Scientist: The binder covers a sheet of strands, with a neighbouring helix and terminal segments, on Perkinsus lsm3, a U4/U6-U5 snRNP subunit.

The target is: MSSSIQIDEPFELVKLSLDERIQVKCRGDRYLRGRLVAYDSHLNMVLSEVEEVIEPPVKEGVKPPKPIRRELDTIFVRGDGIILVNPPPAKR

The starting minibinder is: MELKEIYEKYKKKYPDAKFELIEWEDDGSKSLFIFKKNGIVIDINQPEDDKFVDVIISIDKNKDVYYGGEEMPLTIEELEEFLDKKLSQ

Predicted structure:
Amino acid sequence: MSSSIQIDEPFELVKLSLDERIQVKCRGDRYLRGRLVAYDSHLNMVLSEVEEVIEPPVKEGVKPPKPIRRELDTIFVRGDGIILVNPPPAKR
Amino acid sequence: MELKEIYEKYKKKYPDAKFELIEWEDDGSKSLFIFKKNGIVIDINQPEDDKFVDVIISIDKNKDVYYGGEEMPLTIEELEEFLDKKLSQ
């Protein structure tokens, strides 16, 4: 990690994450973790070994619903639906 | 103290920001995402049974996807000071 570079290079950080697990926040309360298999210049991504969590919105004064969880093998994620790409926490 | 307790406290204290807590099954960690109206996103991760959290700050400037590159390992007390500073702005 080199925060002293002062270079705004988001694709360079994604390139370093190839074959690593990443954490992706998508539009629509959708959160993903998966291994980054491939990406392109529009941040379209192929993820494998995916955990998906969807936090449904709570409105009508109803008790909050439980999150929807899925385990997915390989998925394609459109770059225009991605808000944030981060690594997951470091292992101990 | 756990990240879930921070979520409940700060969600009430700063209602203008959106808070989402994710409990991951793959490693038992938790993530707290805080979305400010100005586009700042704070991504806080706590490994299972860990007293430290990792904080990543990202900015969705111009509505482009942003990859956060700075991690700050903090204690829970340091996280509270950080959040009060960042969320009061």

How are edits to the binder judged?

Colleague: Every structure and effect comes from a computed prediction of the interface, not from measurement. Each variant is compared with the parent, the best design so far.

Scientist: Binder Ile22 rests against target Tyr31, Val53 and Glu55. What does Ile22 to Val do?

Colleague: It is predicted to be neutral, so the parent stays. The shorter valine loses target Glu55 but keeps Tyr31 and Val53, probably the more useful hydrophobic contacts.

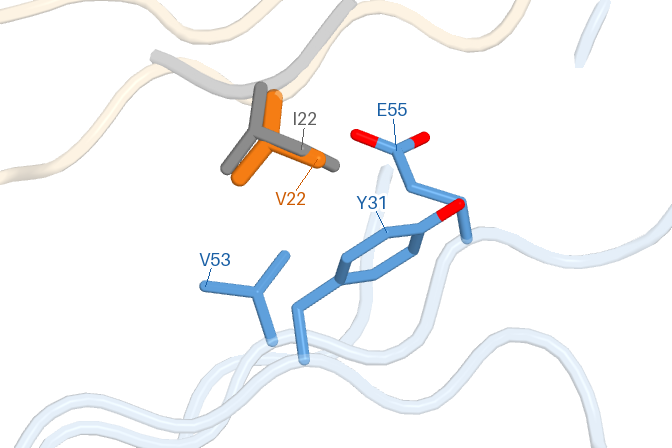
Ile22 to Val, with the old side chain gray, the new one orange, and target Tyr31, Val53 and Glu55 blue. The close-ups each come from a single predicted structure, whose polar contacts are dashed; a bond that most other predictions lack is treated as absent in the text.

Scientist: And Tyr67 to Ile, where the tyrosine touches target Leu13?

Colleague: Computed binding is about level, and the edit is not kept. Isoleucine meets target Pro10 and Leu13, apparently an adequate nonpolar substitute here.

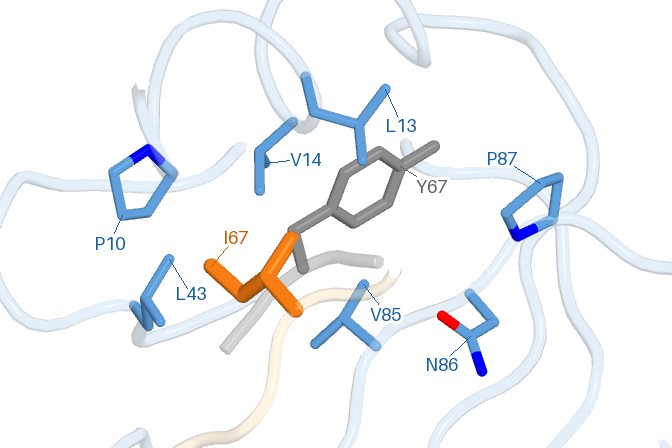
Tyr67 to Ile, with target Pro10, Leu13 and Val85.

Scientist: What about Trp24 to His, Glu25 to Tyr and Glu70 to Ser? The tryptophan covers target Gln23, Tyr31, Leu32, Arg33, Glu51 and Val53. Binder Glu25 pairs with target Arg69, while binder Glu70 has no steady partner.

Colleague: This variant is predicted to bind far more weakly and is dropped. It has no reliable placement on the target. Losing the broad ring or the salt bridge could be responsible.

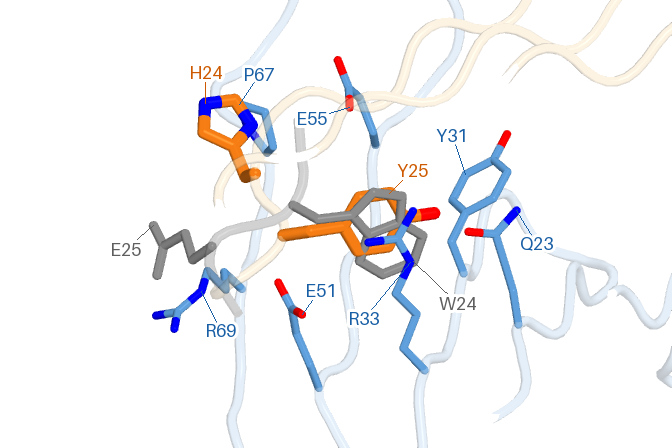
Trp24 to His and Glu25 to Tyr, with target Tyr31, Arg33, Glu51 and Arg69.

Scientist: Next come Asp43 to Asn, Lys63 to Pro and Gly69 to Lys. Only the aspartate has steady contacts, hydrogen bonding to target Gln23 and Asn86 and touching Leu84.

Colleague: Computed binding goes up, and all three carry forward. Asparagine keeps both hydrogen bonds, while the other two still lack steady contacts. Removing a charge beside target Leu84 may help, but no edit is isolated.

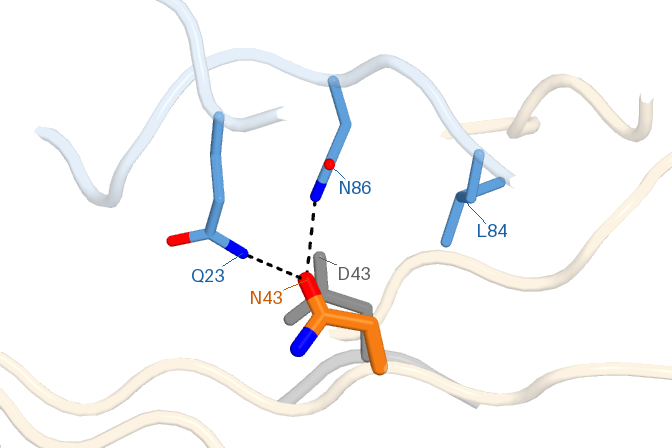
Asp43 to Asn, with target Gln23, Leu84 and Asn86.

Scientist: How do Asp26 to Ser and Met72 to Phe fare? The aspartate forms salt bridges with target Arg21 and Arg33, but its backbone bonds to the like-charged target Glu51. The methionine has no steady contact.

Colleague: The pair is predicted to be beneficial and joins the parent. Serine gives up the salt bridges, keeps the backbone bond and adds a hydrogen bond to target Glu51. Relief of repulsion is plausible, though the phenylalanine could contribute indirectly.

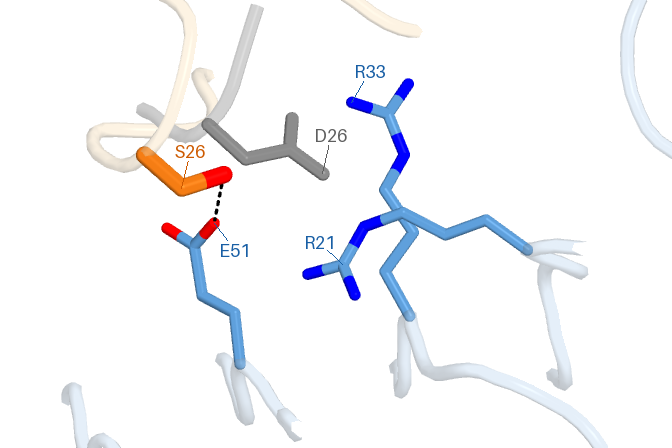
Asp26 to Ser, with target Arg21, Arg33 and Glu51.

Scientist: Consider Gly68 to Ala with Glu71 to Arg. The glycine backbone bonds to target Val85 and Asn86, and the glutamate lies against target Pro89 and Ala90.

Colleague: They are expected to reduce affinity, so neither stays. Alanine trades those bonds for contact with target Pro87, and arginine bonds to the backbones of target Ile5 and Pro88. The rearranged strand may fit less well, with neither edit singled out.

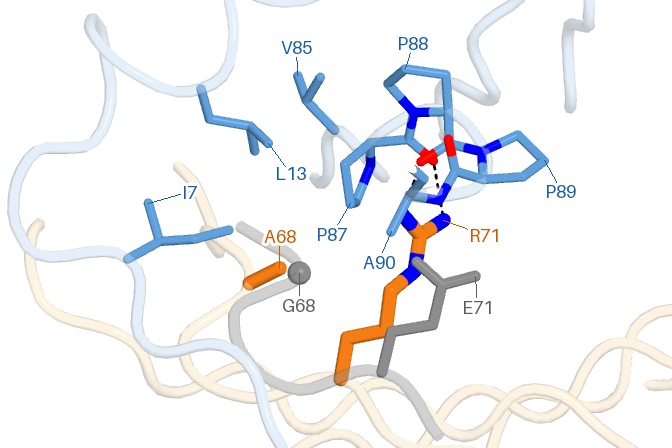
Gly68 to Ala and Glu71 to Arg, with target Val85, Pro87 and Pro89.

Scientist: And Ser29 to Lys, Asp54 to Asn and Glu71 to Ser? The old serine bonds to target Arg33, the aspartate pairs with target Arg92, and both acids touch target Pro89.

Colleague: Computed binding goes down sharply, and the parent stands. No dependable complex emerges, though a lysine beside target Arg33 might be repelled.

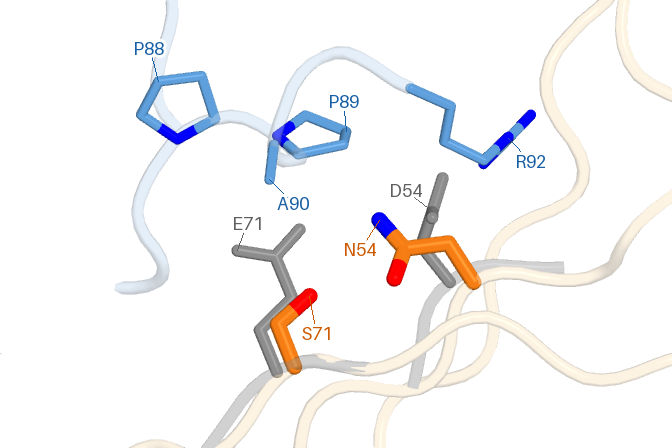
Asp54 to Asn and Glu71 to Ser, overlaid on the parent's pose, with target Pro89, Ala90 and Arg92.

Scientist: What of Ile22 to His, Ser26 to Asn and Pro63 to Asp? The isoleucine sits on target Tyr31, Val53 and Glu55, the serine bonds to target Glu51, and the proline has no steady partner.

Colleague: The set is predicted to be strongly deleterious and is discarded. Its position is uncertain, so a mismatch between polar histidine and the hydrophobic patch is only one possibility.

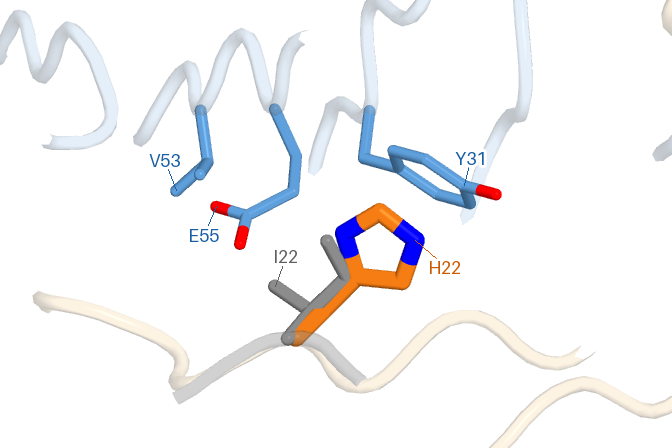
Ile22 to His, overlaid on the parent's pose, with target Tyr31, Val53 and Glu55.

Scientist: Now Ile22 to Met, on that same patch, with Tyr66 to Gly and Tyr67 to Met. Binder Tyr66 pairs its backbone with target Ile83 and Val85, and binder Tyr67 now touches target Pro10, Val14, Leu43 and Val85.

Colleague: The variant is predicted to bind more weakly and is set aside. Binder Met22 keeps target Tyr31 and Val53, and binder Met67 meets target Leu13 and Val85. Glycine loses the bond to target Ile83 and contact with Leu84, so a floppier strand may contribute.

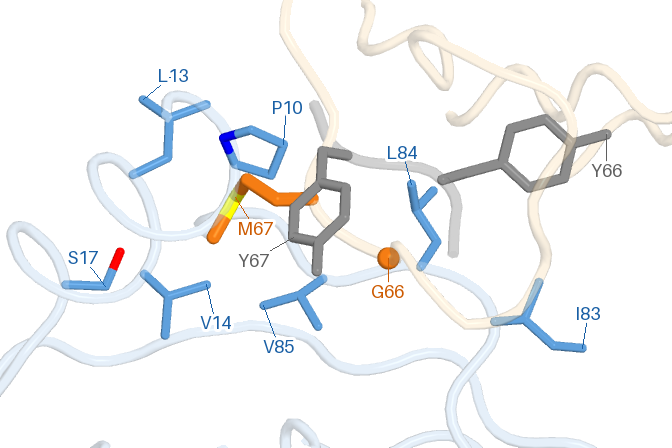
Tyr66 to Gly and Tyr67 to Met, with target Leu13, Ile83, Leu84 and Val85.

Scientist: Binder Phe52 only grazes target Arg92. What happens with Phe52 to Trp?

Colleague: Expected affinity is essentially unchanged, and phenylalanine stays. The larger ring does lean on target Arg92, apparently to little effect.

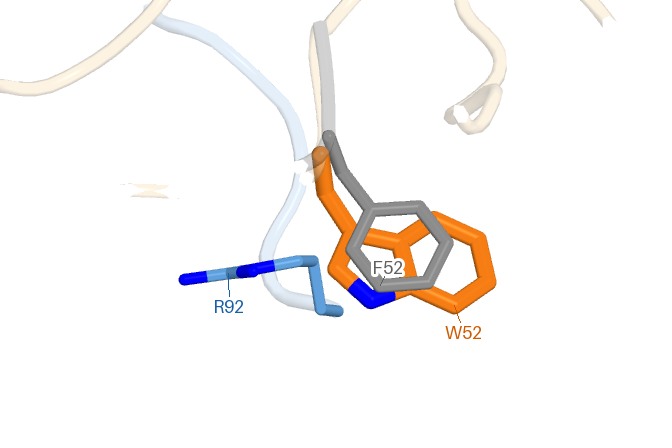
Phe52 to Trp, with target Arg92.

Scientist: And Trp24 to Asn alone? The ring spans target Tyr31, Leu32, Arg33, Glu51 and Val53.

Colleague: That is expected to reduce affinity greatly, so tryptophan remains. The binder cannot be placed with confidence. A small amide probably cannot cover the aromatic and aliphatic surfaces that the indole does.

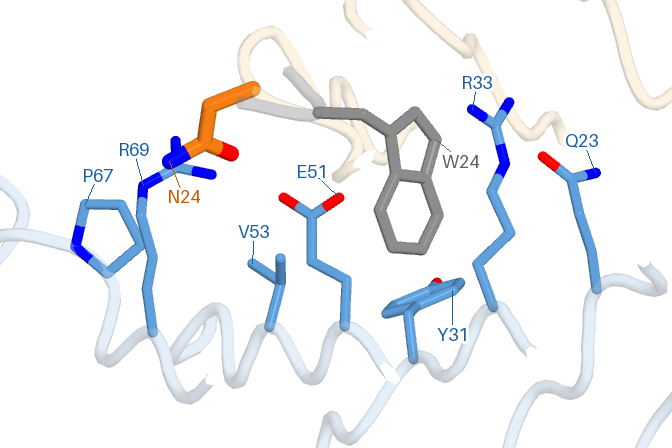
Trp24 to Asn, overlaid on the parent's pose, with target Tyr31, Arg33, Glu51 and Val53.

Scientist: Take Asp50 to Leu with Tyr67 to Leu. The aspartate pairs with target Arg92, and the tyrosine lies among target Pro10, Val14, Leu43 and Val85.

Colleague: Computed binding goes down, and both are dropped. Binder Leu50 has no steady partner, and binder Leu67 only brushes target Leu84. The lost salt bridge, the lost packing or both could explain it.

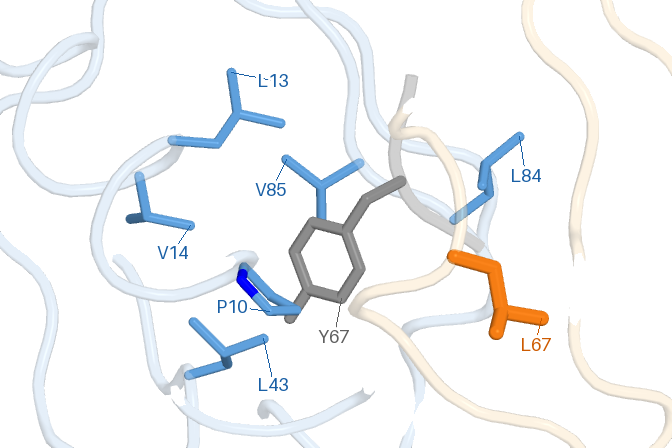
Tyr67 to Leu, with target Pro10, Val14, Leu43 and Leu84.

Scientist: What about Gly68 to Ser and Lys69 to Phe? The glycine bonds to target Val85 and Asn86, while the lysine skims target Leu13.

Colleague: Together they are predicted to be deleterious, leaving the parent unchanged. Serine loses those backbone bonds, and phenylalanine finds no steady contact. This stretch may sit less snugly, through either edit.

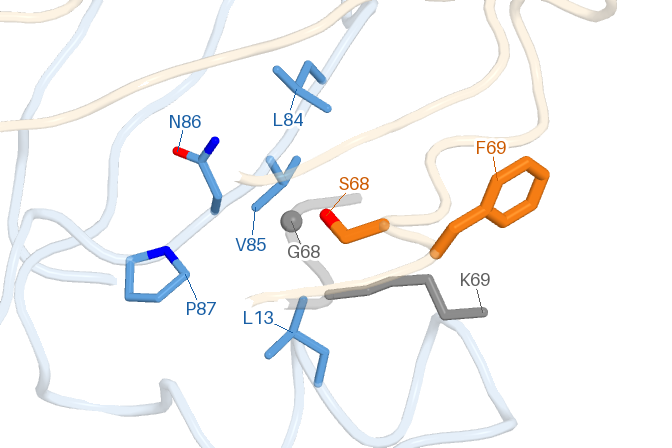
Gly68 to Ser and Lys69 to Phe, with target Leu13, Val85 and Asn86.

Scientist: Then Phe52 to Ile, Glu71 to Gln and Ile76 to Phe? Binder Phe52 grazes target Arg92, the glutamate meets target Pro89 and Ala90, and binder Ile76, in a helix, has no steady contact.

Colleague: This variant is predicted to bind more tightly and becomes the parent. Binder Ile52 settles against target Arg92, and glutamine bonds to the backbone of target Pro88 while touching Ala90. An amide can donate a hydrogen bond to a carbonyl, which may help, but the credit belongs to the set.

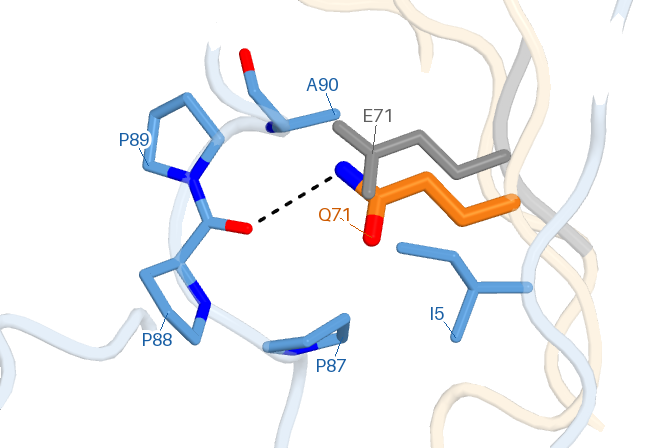
Glu71 to Gln, with target Pro88, Pro89 and Ala90.

Scientist: How about Ile22 to Lys and Phe35 to Glu? The isoleucine still covers target Tyr31, Val53 and Glu55, and the phenylalanine rests on target Lys25.

Colleague: They are expected to reduce affinity and are not kept. The new lysine pairs with target Glu55 but leaves Val53, and the new glutamate scarcely reaches target Lys25. Complementary charges seem a poor exchange for nonpolar packing here.

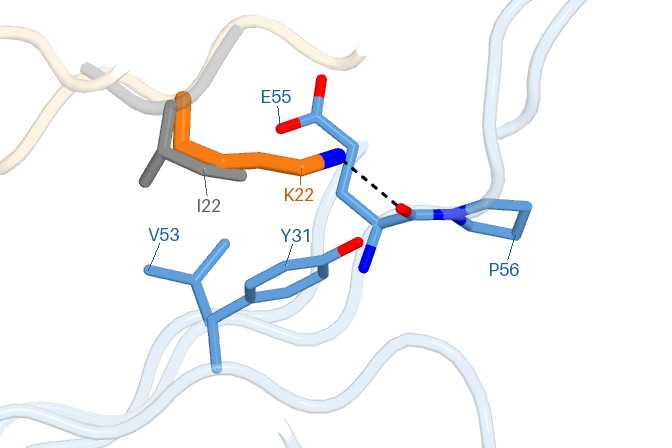
Ile22 to Lys, with target Tyr31, Val53 and Glu55.

Scientist: What does Gly68 to Ala do alone, given the glycine's bonds to target Val85 and Asn86?

Colleague: It is predicted to be neutral, and glycine stays. Alanine again swaps those bonds for contact with target Pro87. Their loss thus seems tolerable, which casts suspicion on its earlier companion, Glu71 to Arg, although the parent differs.

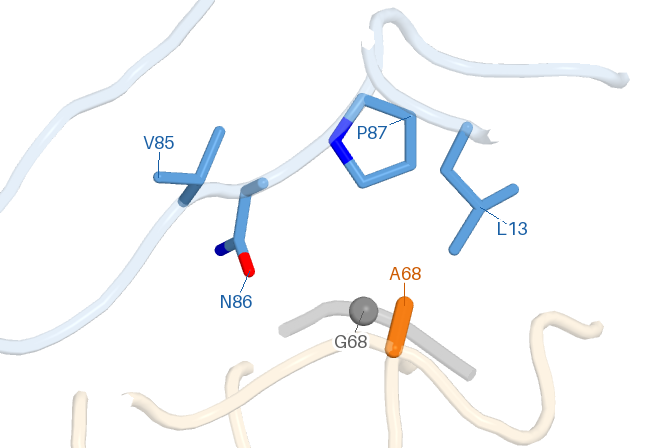
Gly68 to Ala, with target Val85, Asn86 and Pro87.

Scientist: And Gly68 to Ala with Leu21 to Phe and Ser58 to Phe? The leucine brushes target Glu55, and the serine, like the glycine, bonds to target Asn86.

Colleague: Computed binding goes down, so the parent holds. Binder Phe21 and Ala68 make only glancing contacts, while binder Phe58 presses on target Leu84, Val85 and Asn86. Replacing a hydrogen bond with bulk may be the cost, though that edit is not isolated.

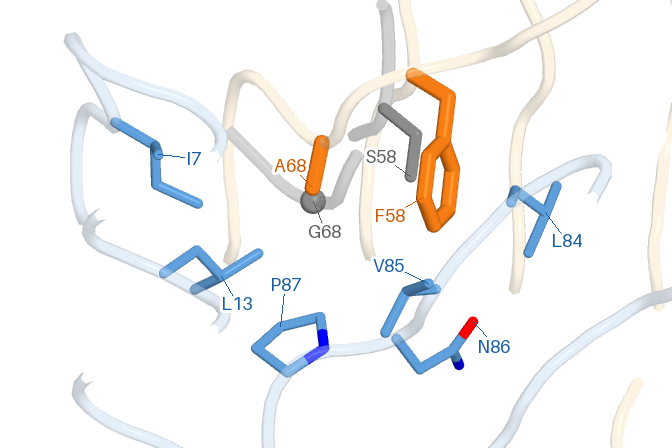
Ser58 to Phe and Gly68 to Ala, with target Leu84, Val85 and Asn86.

Scientist: Binder Asp60 has no steady target contact. What about Asp60 to Lys?

Colleague: It is expected to enhance affinity and is kept. The lysine has no steady contact either, but binder Lys61 and Lys69 now engage target Asp8, and binder Val65 meets target Ile82. The effect looks indirect, perhaps through better charge matching with the target's acidic N-terminal segment.

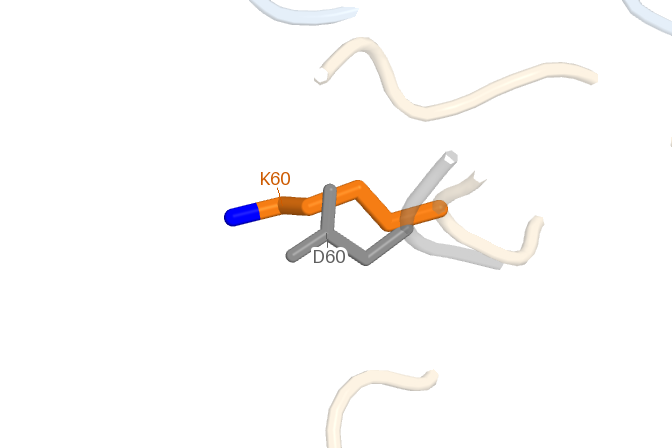
Asp60 to Lys, with no target residue near enough to draw.

Scientist: And Trp24 to Asp, where the ring lies across target Tyr31, Leu32, Arg33, Glu51 and Val53?

Colleague: The variant is predicted to bind far more weakly and is rejected. No trustworthy arrangement appears. As with asparagine, losing the large ring is the likely cause.

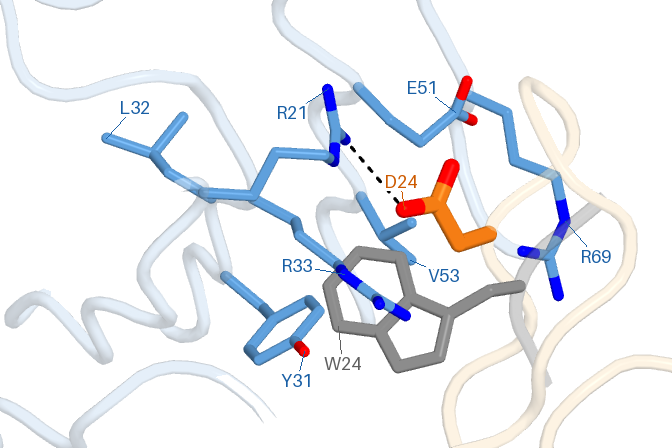
Trp24 to Asp, overlaid on the parent's pose, with target Tyr31, Arg33, Glu51 and Val53.

Scientist: Which design comes out best overall?

Colleague: The one carrying Asp26 to Ser, Asp43 to Asn, Phe52 to Ile, Asp60 to Lys, Lys63 to Pro, Gly69 to Lys, Glu71 to Gln, Met72 to Phe and Ile76 to Phe. It is predicted to bind far more tightly than the start, with a confidently modelled interface.

Its sequence is: MELKEIYEKYKKKYPDAKFELIEWESDGSKSLFIFKKNGIVININQPEDDKIVDVIISIKKNPDVYYGKEQFPLTFEELEEFLDKKLSQ

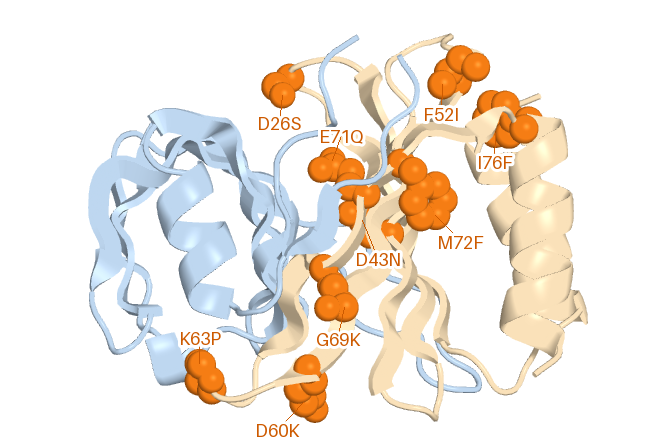
The final complex, with the target pale blue, the binder pale orange and side chains that differ from the start as orange spheres.

Scientist: So what does this target want from a binder?

Colleague: The predictions most clearly favor tryptophan at binder position 24, with a branched hydrophobic residue at 22, both over target Tyr31 and Val53. They also favor a strand through binder Tyr66 that pairs with target Ile83 and Val85, followed by a side chain such as tyrosine that reaches target Pro10.

Uncharged hydrogen bonders appear to suit binder positions 26, 43, 58 and 71, though that evidence comes from combined edits. Lysine is favored over aspartate at binder position 60.

Above all, the predictions argue against small polar residues at binder position 24. More tentatively, they disfavor charges at binder positions 22 and 35, glycine at 66 and bulk at 58.